The target is a bacterial BrnT family toxin.

Target sequence: MCFLRRCQSPQWDESFDPAEDLSNQGKHGVSLALAVELDWEAARVWVDERIEYGEARMIALAPKTGILYYVAFVDRSRARRIISLRHANRREVKHYVQRF

Starting nanobody, numbered sequentially along the chain: QVQLQESGGGLVQPGGSLRLSCAASGDISKFVLMGWYRQSPGKQRELVATIFSGGNTYHVYSVKGRFTISRENAKNAWYLQMNSLKPEDTGVYYCHALLSRLRNSWGQGTQVTVSS

Predicted complex (target, then binder):
């Protein structure tokens, strides 16, 4: 736990598998490392009900510099493993903006 | 502490055009997105269009090709150009801004009436 206002430790230790990162870059043109730059405070997050192995898989729609991204990840304790990351599609943009 | 004010509404014939403007006062340097919503009598408020701080836009299907959201980078203002207006576009149009930490600001609304 960080007690200082100026502490920049994320609530999560973000990580990714290098092989998954190469695959993500090939498929989507984006590195999983981008996840550290997302505005998670403006993210909309839910559980990915299509995947039910022993850890809950999560989906977030989160902006970076006015661009909306889709990210799949798994949280365990204080570790966040980024599984995939790409630009949000039209349906996902609608989901993010449709209600305020 | 952001305040929004719409203008440019009015009465127009079907097929006509209007341009709505939204002026922001206060600090919008941390905005995530800005948008337009509308509410017709007896219906819920619905999204019309959004522009993200990076310039990407989204328009709902019913207005795509007819309405265009835009922003002037040198001004605290964004616009909705409405062409080929139809009676079903009638309603109160609200501008909206989403700031960091999910803080929302809304305008008071401007009436658009498309009379047949």
């Amino acid at each position: 736990m960080c007690f200082l206002r100026r502490c920049q430790s994320p609530q999560w230790d973000e990580s990714f598998d290098p092989a998954e990162d190469l695959s993500n870059q090939g498929k989507h043109g984006v590195s999983l490392a981008l996840a550290v730059e997302l505005d998670w405070e403006a993210a909309r997050v839910w559980v990915d009900e299509r995947i039910e192995y022993g850890e809950a898989r999560m989906i977030a729609l989160a902006p970076k510099t006015g661009i909306l991204y889709y990210v799949a990840f798994v949280d365990r304790s204080r570790a966040r493993r980024i599984i995939s990351l790409r630009h949000a599609n039209r349906r996902e943009v609608k989901h993010y903006v449709q209600r305020f | 502490q952001v305040q929004l004010q719409e203008s440019g509404g009015g009465l127009v014939q079907p097929g006509g055009s209007l341009r709505l403007s939204c002026a922001a006062s206060g600090d919008i340097s941390k905005f995530v997105l800005m948008g337009w919503y509308r509410q017709s009598p007896g219906k819920q408020r619905e999204l019309v269009a959004t522009i993200f701080s990076g310039g990407n836009t989204y328009h709902v299907y019913s207005v795509k090709g007819r309405f265009t959201i835009s922003r002037e980078n040198a001004k605290n203002a964004w616009y909705l150009q409405m062409n080929s207006l139809k009676p079903e576009d009638t309603g109160v149009y609200y501008c909206h801004a989403l700031l960091s930490r999910l803080r929302n600001s809304w305008g008071q609304g401007t009436q658009v009436t498309v009379s047949s």

All structures and effects on binding described here come from computed models of the complex, not from measurements.

Trial 1: What happens with G to E at position 54, in the binder's CDR2?

Prediction: Predicted affinity falls sharply against the starting design, our initial reference. The glycine only grazes target loop residues T65 and G66, and the glutamate variant has no reliable pose. There may be little room for a side chain here.

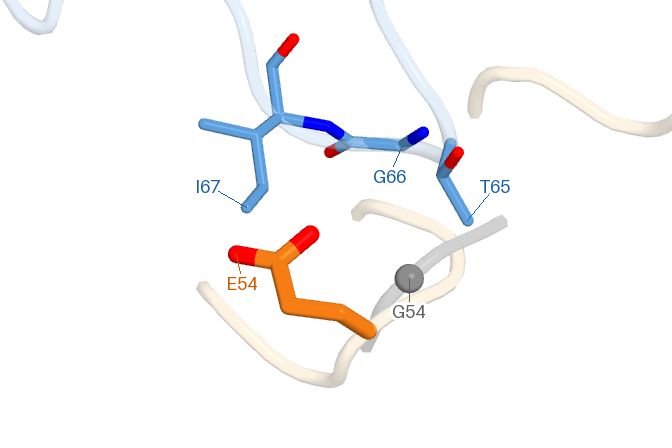
G to E at position 54, with the old residue in gray, the new in orange, and target T65, G66 and I67 in blue. The close-ups each come from a single predicted structure, whose polar contacts are dashed; only those that persist from model to model count as bonds in the text.

Trial 2: What about L to N at position 102, in CDR3?

Prediction: Predicted affinity rises, and this becomes the reference. Leucine rests against target A42, while asparagine reaches both E41 and A42. A small polar group may suit this partly acidic loop. Elsewhere, binder Y37 gains contact with target F100, and binder L98 with target Y96.

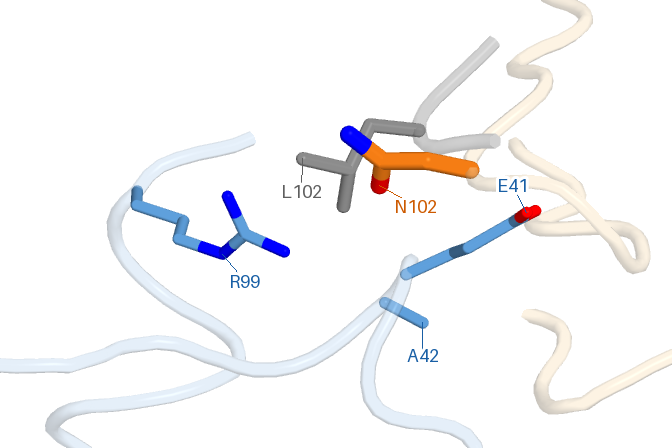
L to N at position 102, beside target E41, A42 and R99.

Trial 3: How does F to L at position 52, in CDR2, fare?

Prediction: Modelled affinity falls steeply. The phenylalanine spans target G66, L68, V93 and V97, a largely hydrophobic patch. The variant cannot be placed with confidence, perhaps because leucine is too small to cover that surface.

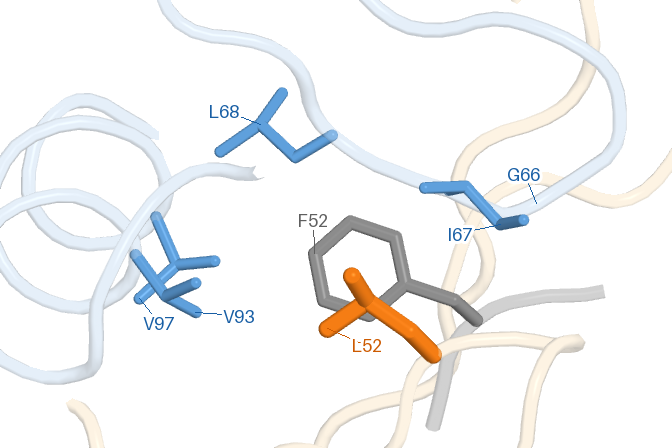
F to L at position 52, with target G66, L68, V93 and V97.

Trial 4: What if V to I at position 32, in CDR1, accompanies Y to N at position 58, in CDR2?

Prediction: There is a large fall in predicted affinity. In the reference, the valine touches target P63 and the tyrosine lies along target helix residues R90, V93 and K94. No dependable pose emerges, and the effects of the two mutations cannot be separated.

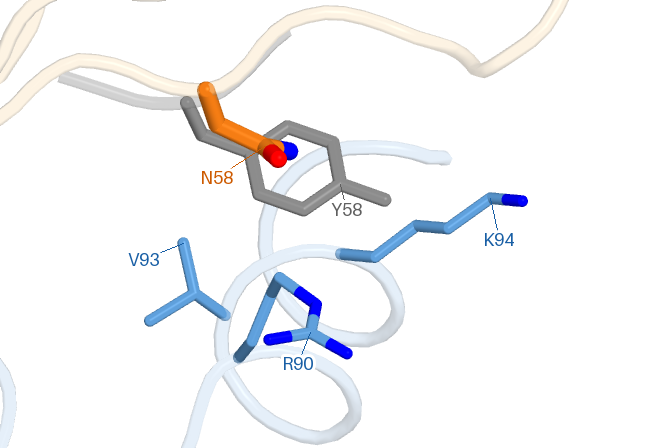
Y to N at position 58, with target R90, V93 and K94.

Trial 5: What does N to L at position 104, in CDR3, do?

Prediction: Expected affinity falls sharply. The asparagine sits against target F100. Leucine might seem a natural partner for an aromatic ring, but the pose becomes uncertain, and the contacts do not explain why.

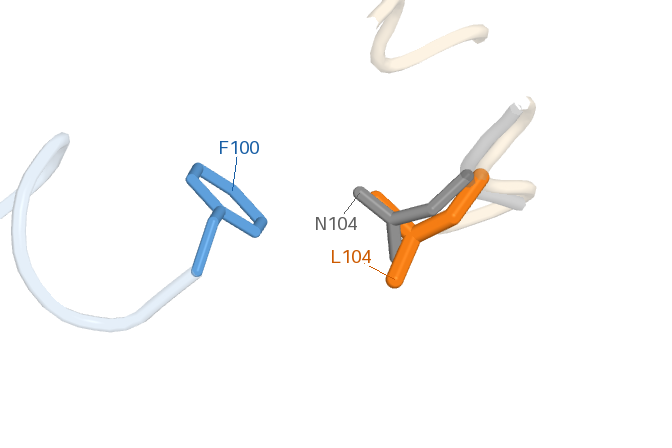
N to L at position 104, beside target F100.

Trial 6: How about Y to K at position 58?

Prediction: Computed affinity falls a long way, leaving no trustworthy pose. The mutation removes the ring that covers target R90, V93 and K94, and its positive charge could be repelled by the two basic residues.

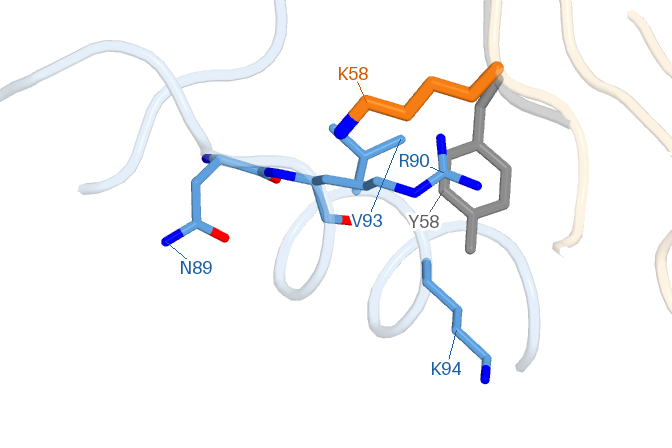
Y to K at position 58, overlaid on the reference pose near target R90, V93 and K94.

Trial 7: What follows from N to K at position 102?

Prediction: Predicted affinity falls heavily. The asparagine contacts target E41 and A42. Lysine could in principle pair with the glutamate, yet the variant finds no convincing pose. Its long side chain may fit poorly here.

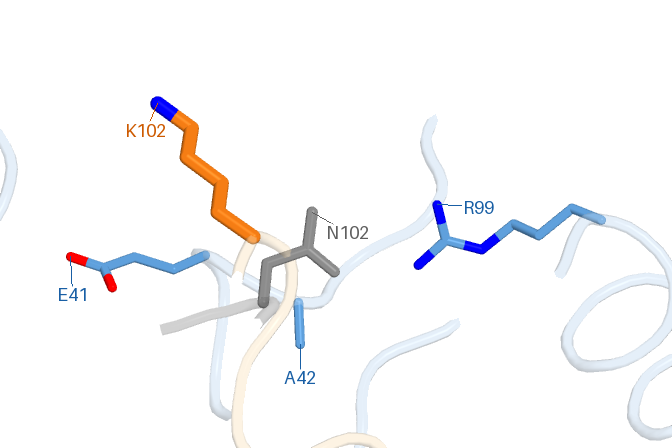
N to K at position 102, overlaid on the reference pose near target E41, A42 and R99.

Trial 8: And N to I at position 104?

Prediction: Modelled affinity falls far below the reference. Asparagine's contact with target F100 gives way to an uncertain pose, as it does with leucine. Together, these trials suggest that the amide's polarity or shape matters.

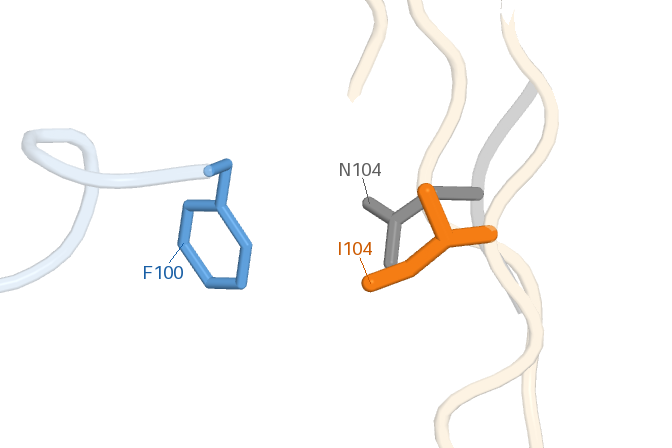
N to I at position 104, beside target F100.

Trial 9: What comes of pairing Y to R at position 58 with R to K at position 101, in CDR3?

Prediction: The pair brings a steep fall in predicted affinity and no reliable pose. Binder R101 only skims target D39 and E41, so losing the tyrosine from the target helix is the likelier cause, though this trial isolates neither mutation.

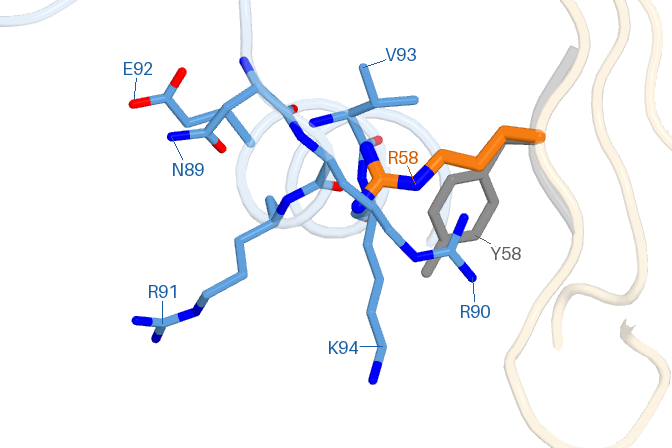
Y to R at position 58, overlaid on the reference pose beside target N89 through K94.

Trial 10: What is the effect of S to T at position 53, in CDR2?

Prediction: Computed affinity rises, and the mutation joins the reference. Serine hydrogen-bonds to the backbone of target G66, whereas threonine only brushes that residue. Meanwhile, binder R101 gains a backbone hydrogen bond with target D39. The local contacts do not explain the rise, which may be indirect.

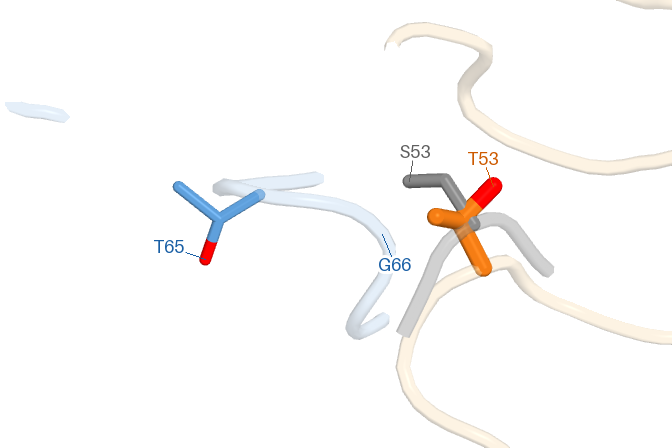
S to T at position 53, with target T65 and G66.

Trial 11: How does L to F at position 98, in CDR3, compare?

Prediction: Predicted affinity falls. Leucine contacts target Y96 and F100, while phenylalanine keeps F100 and trades Y96 for A42. Binder F52 picks up target Y96, and binder R101 swaps its backbone bond from target D39 to E41. However, binder Y37 loses target F100, and binder N102 loses target E41. The larger ring seems to unsettle its neighbors.

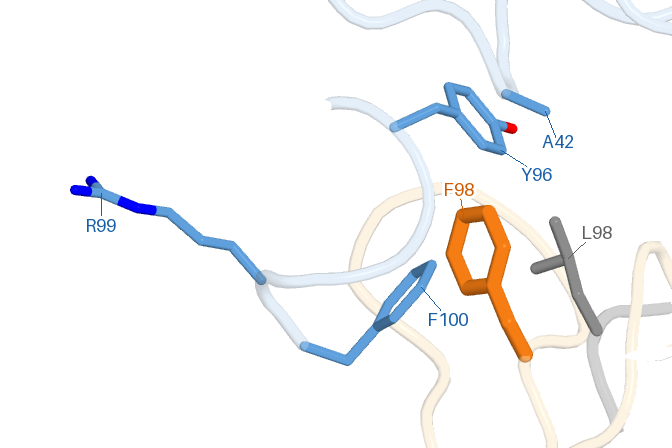
L to F at position 98, among target A42, Y96, R99 and F100.

Trial 12: What happens with G to N at position 54?

Prediction: Expected affinity falls sharply. In the current reference, the glycine forms a backbone-to-backbone hydrogen bond with target G66. Asparagine leans on target I67 instead, and binder H59 loses its backbone bond with target R90. As with glutamate, a side chain probably hinders a close approach to the loop.

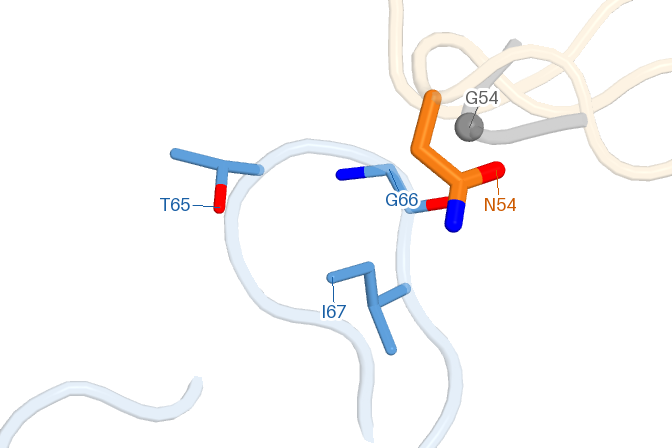
G to N at position 54, with target T65, G66 and I67.

Trial 13: What about N to L at position 102, restoring the starting residue?

Prediction: The reversal causes a large fall in modelled affinity. Leucine touches target E41 and A42 just as asparagine does, but binder R101 loses its backbone bond with target D39. Asparagine may therefore help by positioning CDR3.

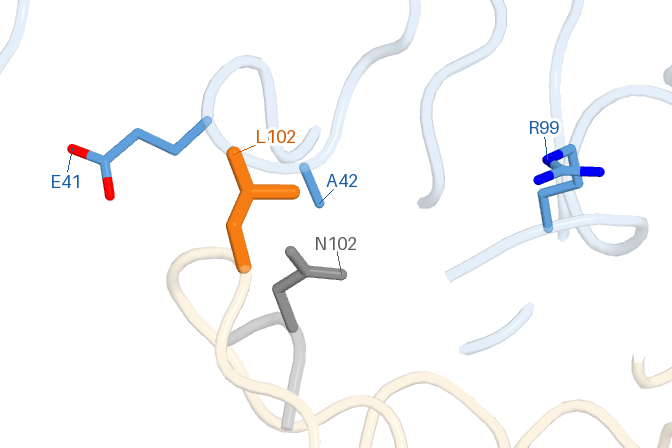
N to L at position 102, beside target E41, A42 and R99.

Trial 14: What does Y to R at position 58 do alone?

Prediction: Predicted affinity falls steeply, and the binder has no dependable placement. Like lysine, arginine replaces the ring lying on target R90, V93 and K94 with a positive charge, probably a poor match for this basic stretch.

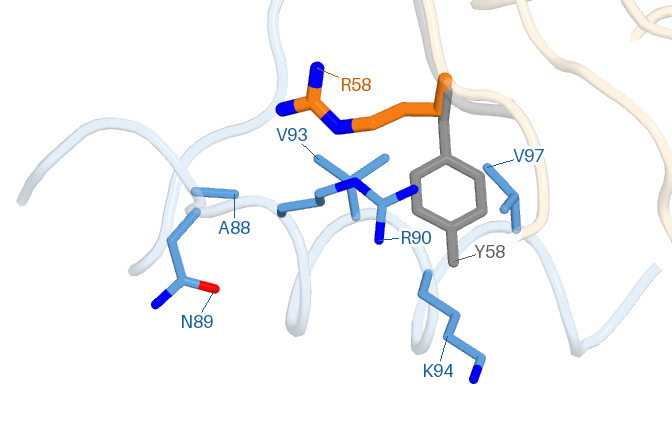
Y to R at position 58, overlaid on the reference pose near target R90, V93, K94 and V97.

Trial 15: What if G to N at position 54 comes with Y to H at position 58?

Prediction: Computed affinity falls a long way. The pose shifts, with asparagine touching target G66 and I67 without glycine's backbone bond, and histidine retaining only target K94 from tyrosine's contacts. Binder F52, H59 and N102 lose their links to target L68, R90 and E41, respectively. The position 54 mutation is already costly alone, so histidine's share is unclear.

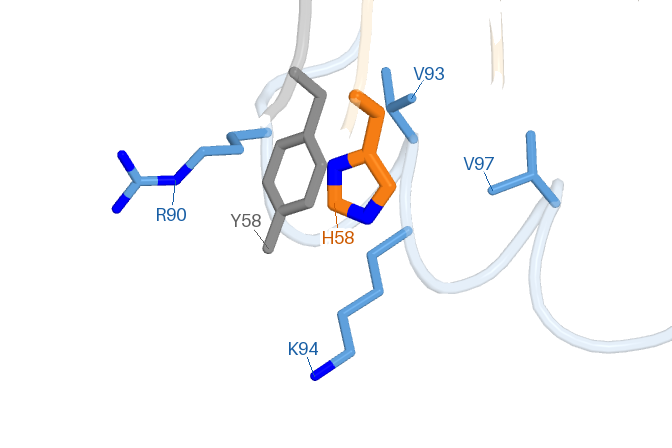
Y to H at position 58, with target R90, V93, K94 and V97.

Trial 16: How does V to Y at position 32 fare alongside R to H at position 101?

Prediction: Predicted affinity rises, and both mutations enter the reference. Valine touches only target P63, while tyrosine also reaches T65 and D39, hydrogen-bonding to the latter. Histidine lacks arginine's backbone bond and merely skims target D39 and E41, and binder Y37 loses contact with target F100. Tyrosine's reach plausibly outweighs these losses, but neither mutation is tested alone.

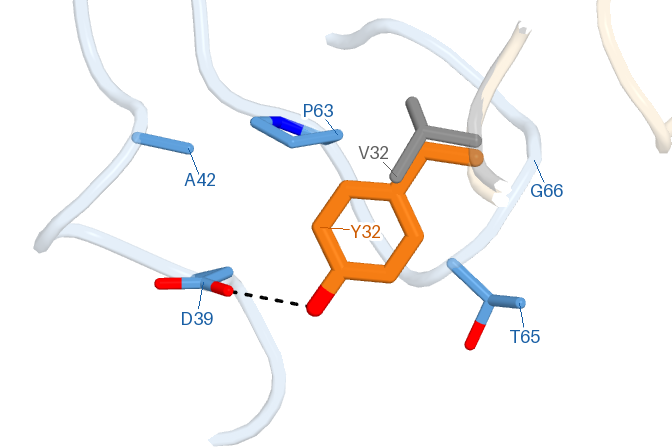
V to Y at position 32, with target D39, P63 and T65.

The best design overall carries V to Y at position 32, S to T at position 53, R to H at position 101 and L to N at position 102. Its predicted affinity is far above that of the start, and its interface is modelled with confidence.

Final sequence: QVQLQESGGGLVQPGGSLRLSCAASGDISKFYLMGWYRQSPGKQRELVATIFTGGNTYHVYSVKGRFTISRENAKNAWYLQMNSLKPEDTGVYYCHALLSHNRNSWGQGTQVTVSS

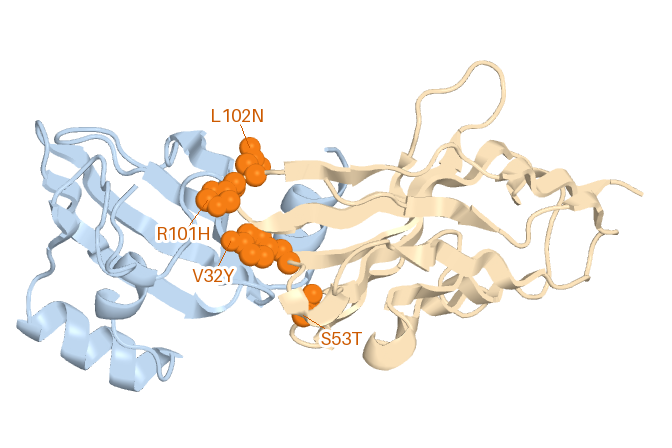
The whole final complex, with the target in pale blue, the binder in pale orange and the changed side chains as orange spheres.

For this target, the predictions favor hydrophobic and aromatic cover over its V93, Y96, V97 and F100. Binder F52 and Y58 supply rings, supported by L33, L47, L98 and W106. Beside the target's acidic loop, they favor a compact polar side chain at binder position 102 and, as a pair, binder Y32 and H101. Near target G66, they favor threonine at binder position 53 and glycine at 54, whose backbone bonds to the loop.

On the binder, the predictions argue against positive charge at 58, trading the ring at 52 for leucine, adding a side chain at 54, enlarging 98 to phenylalanine, and using leucine or lysine at 102. They also favor keeping asparagine at 104 over branched hydrophobic residues, even though its partner is the target's aromatic F100.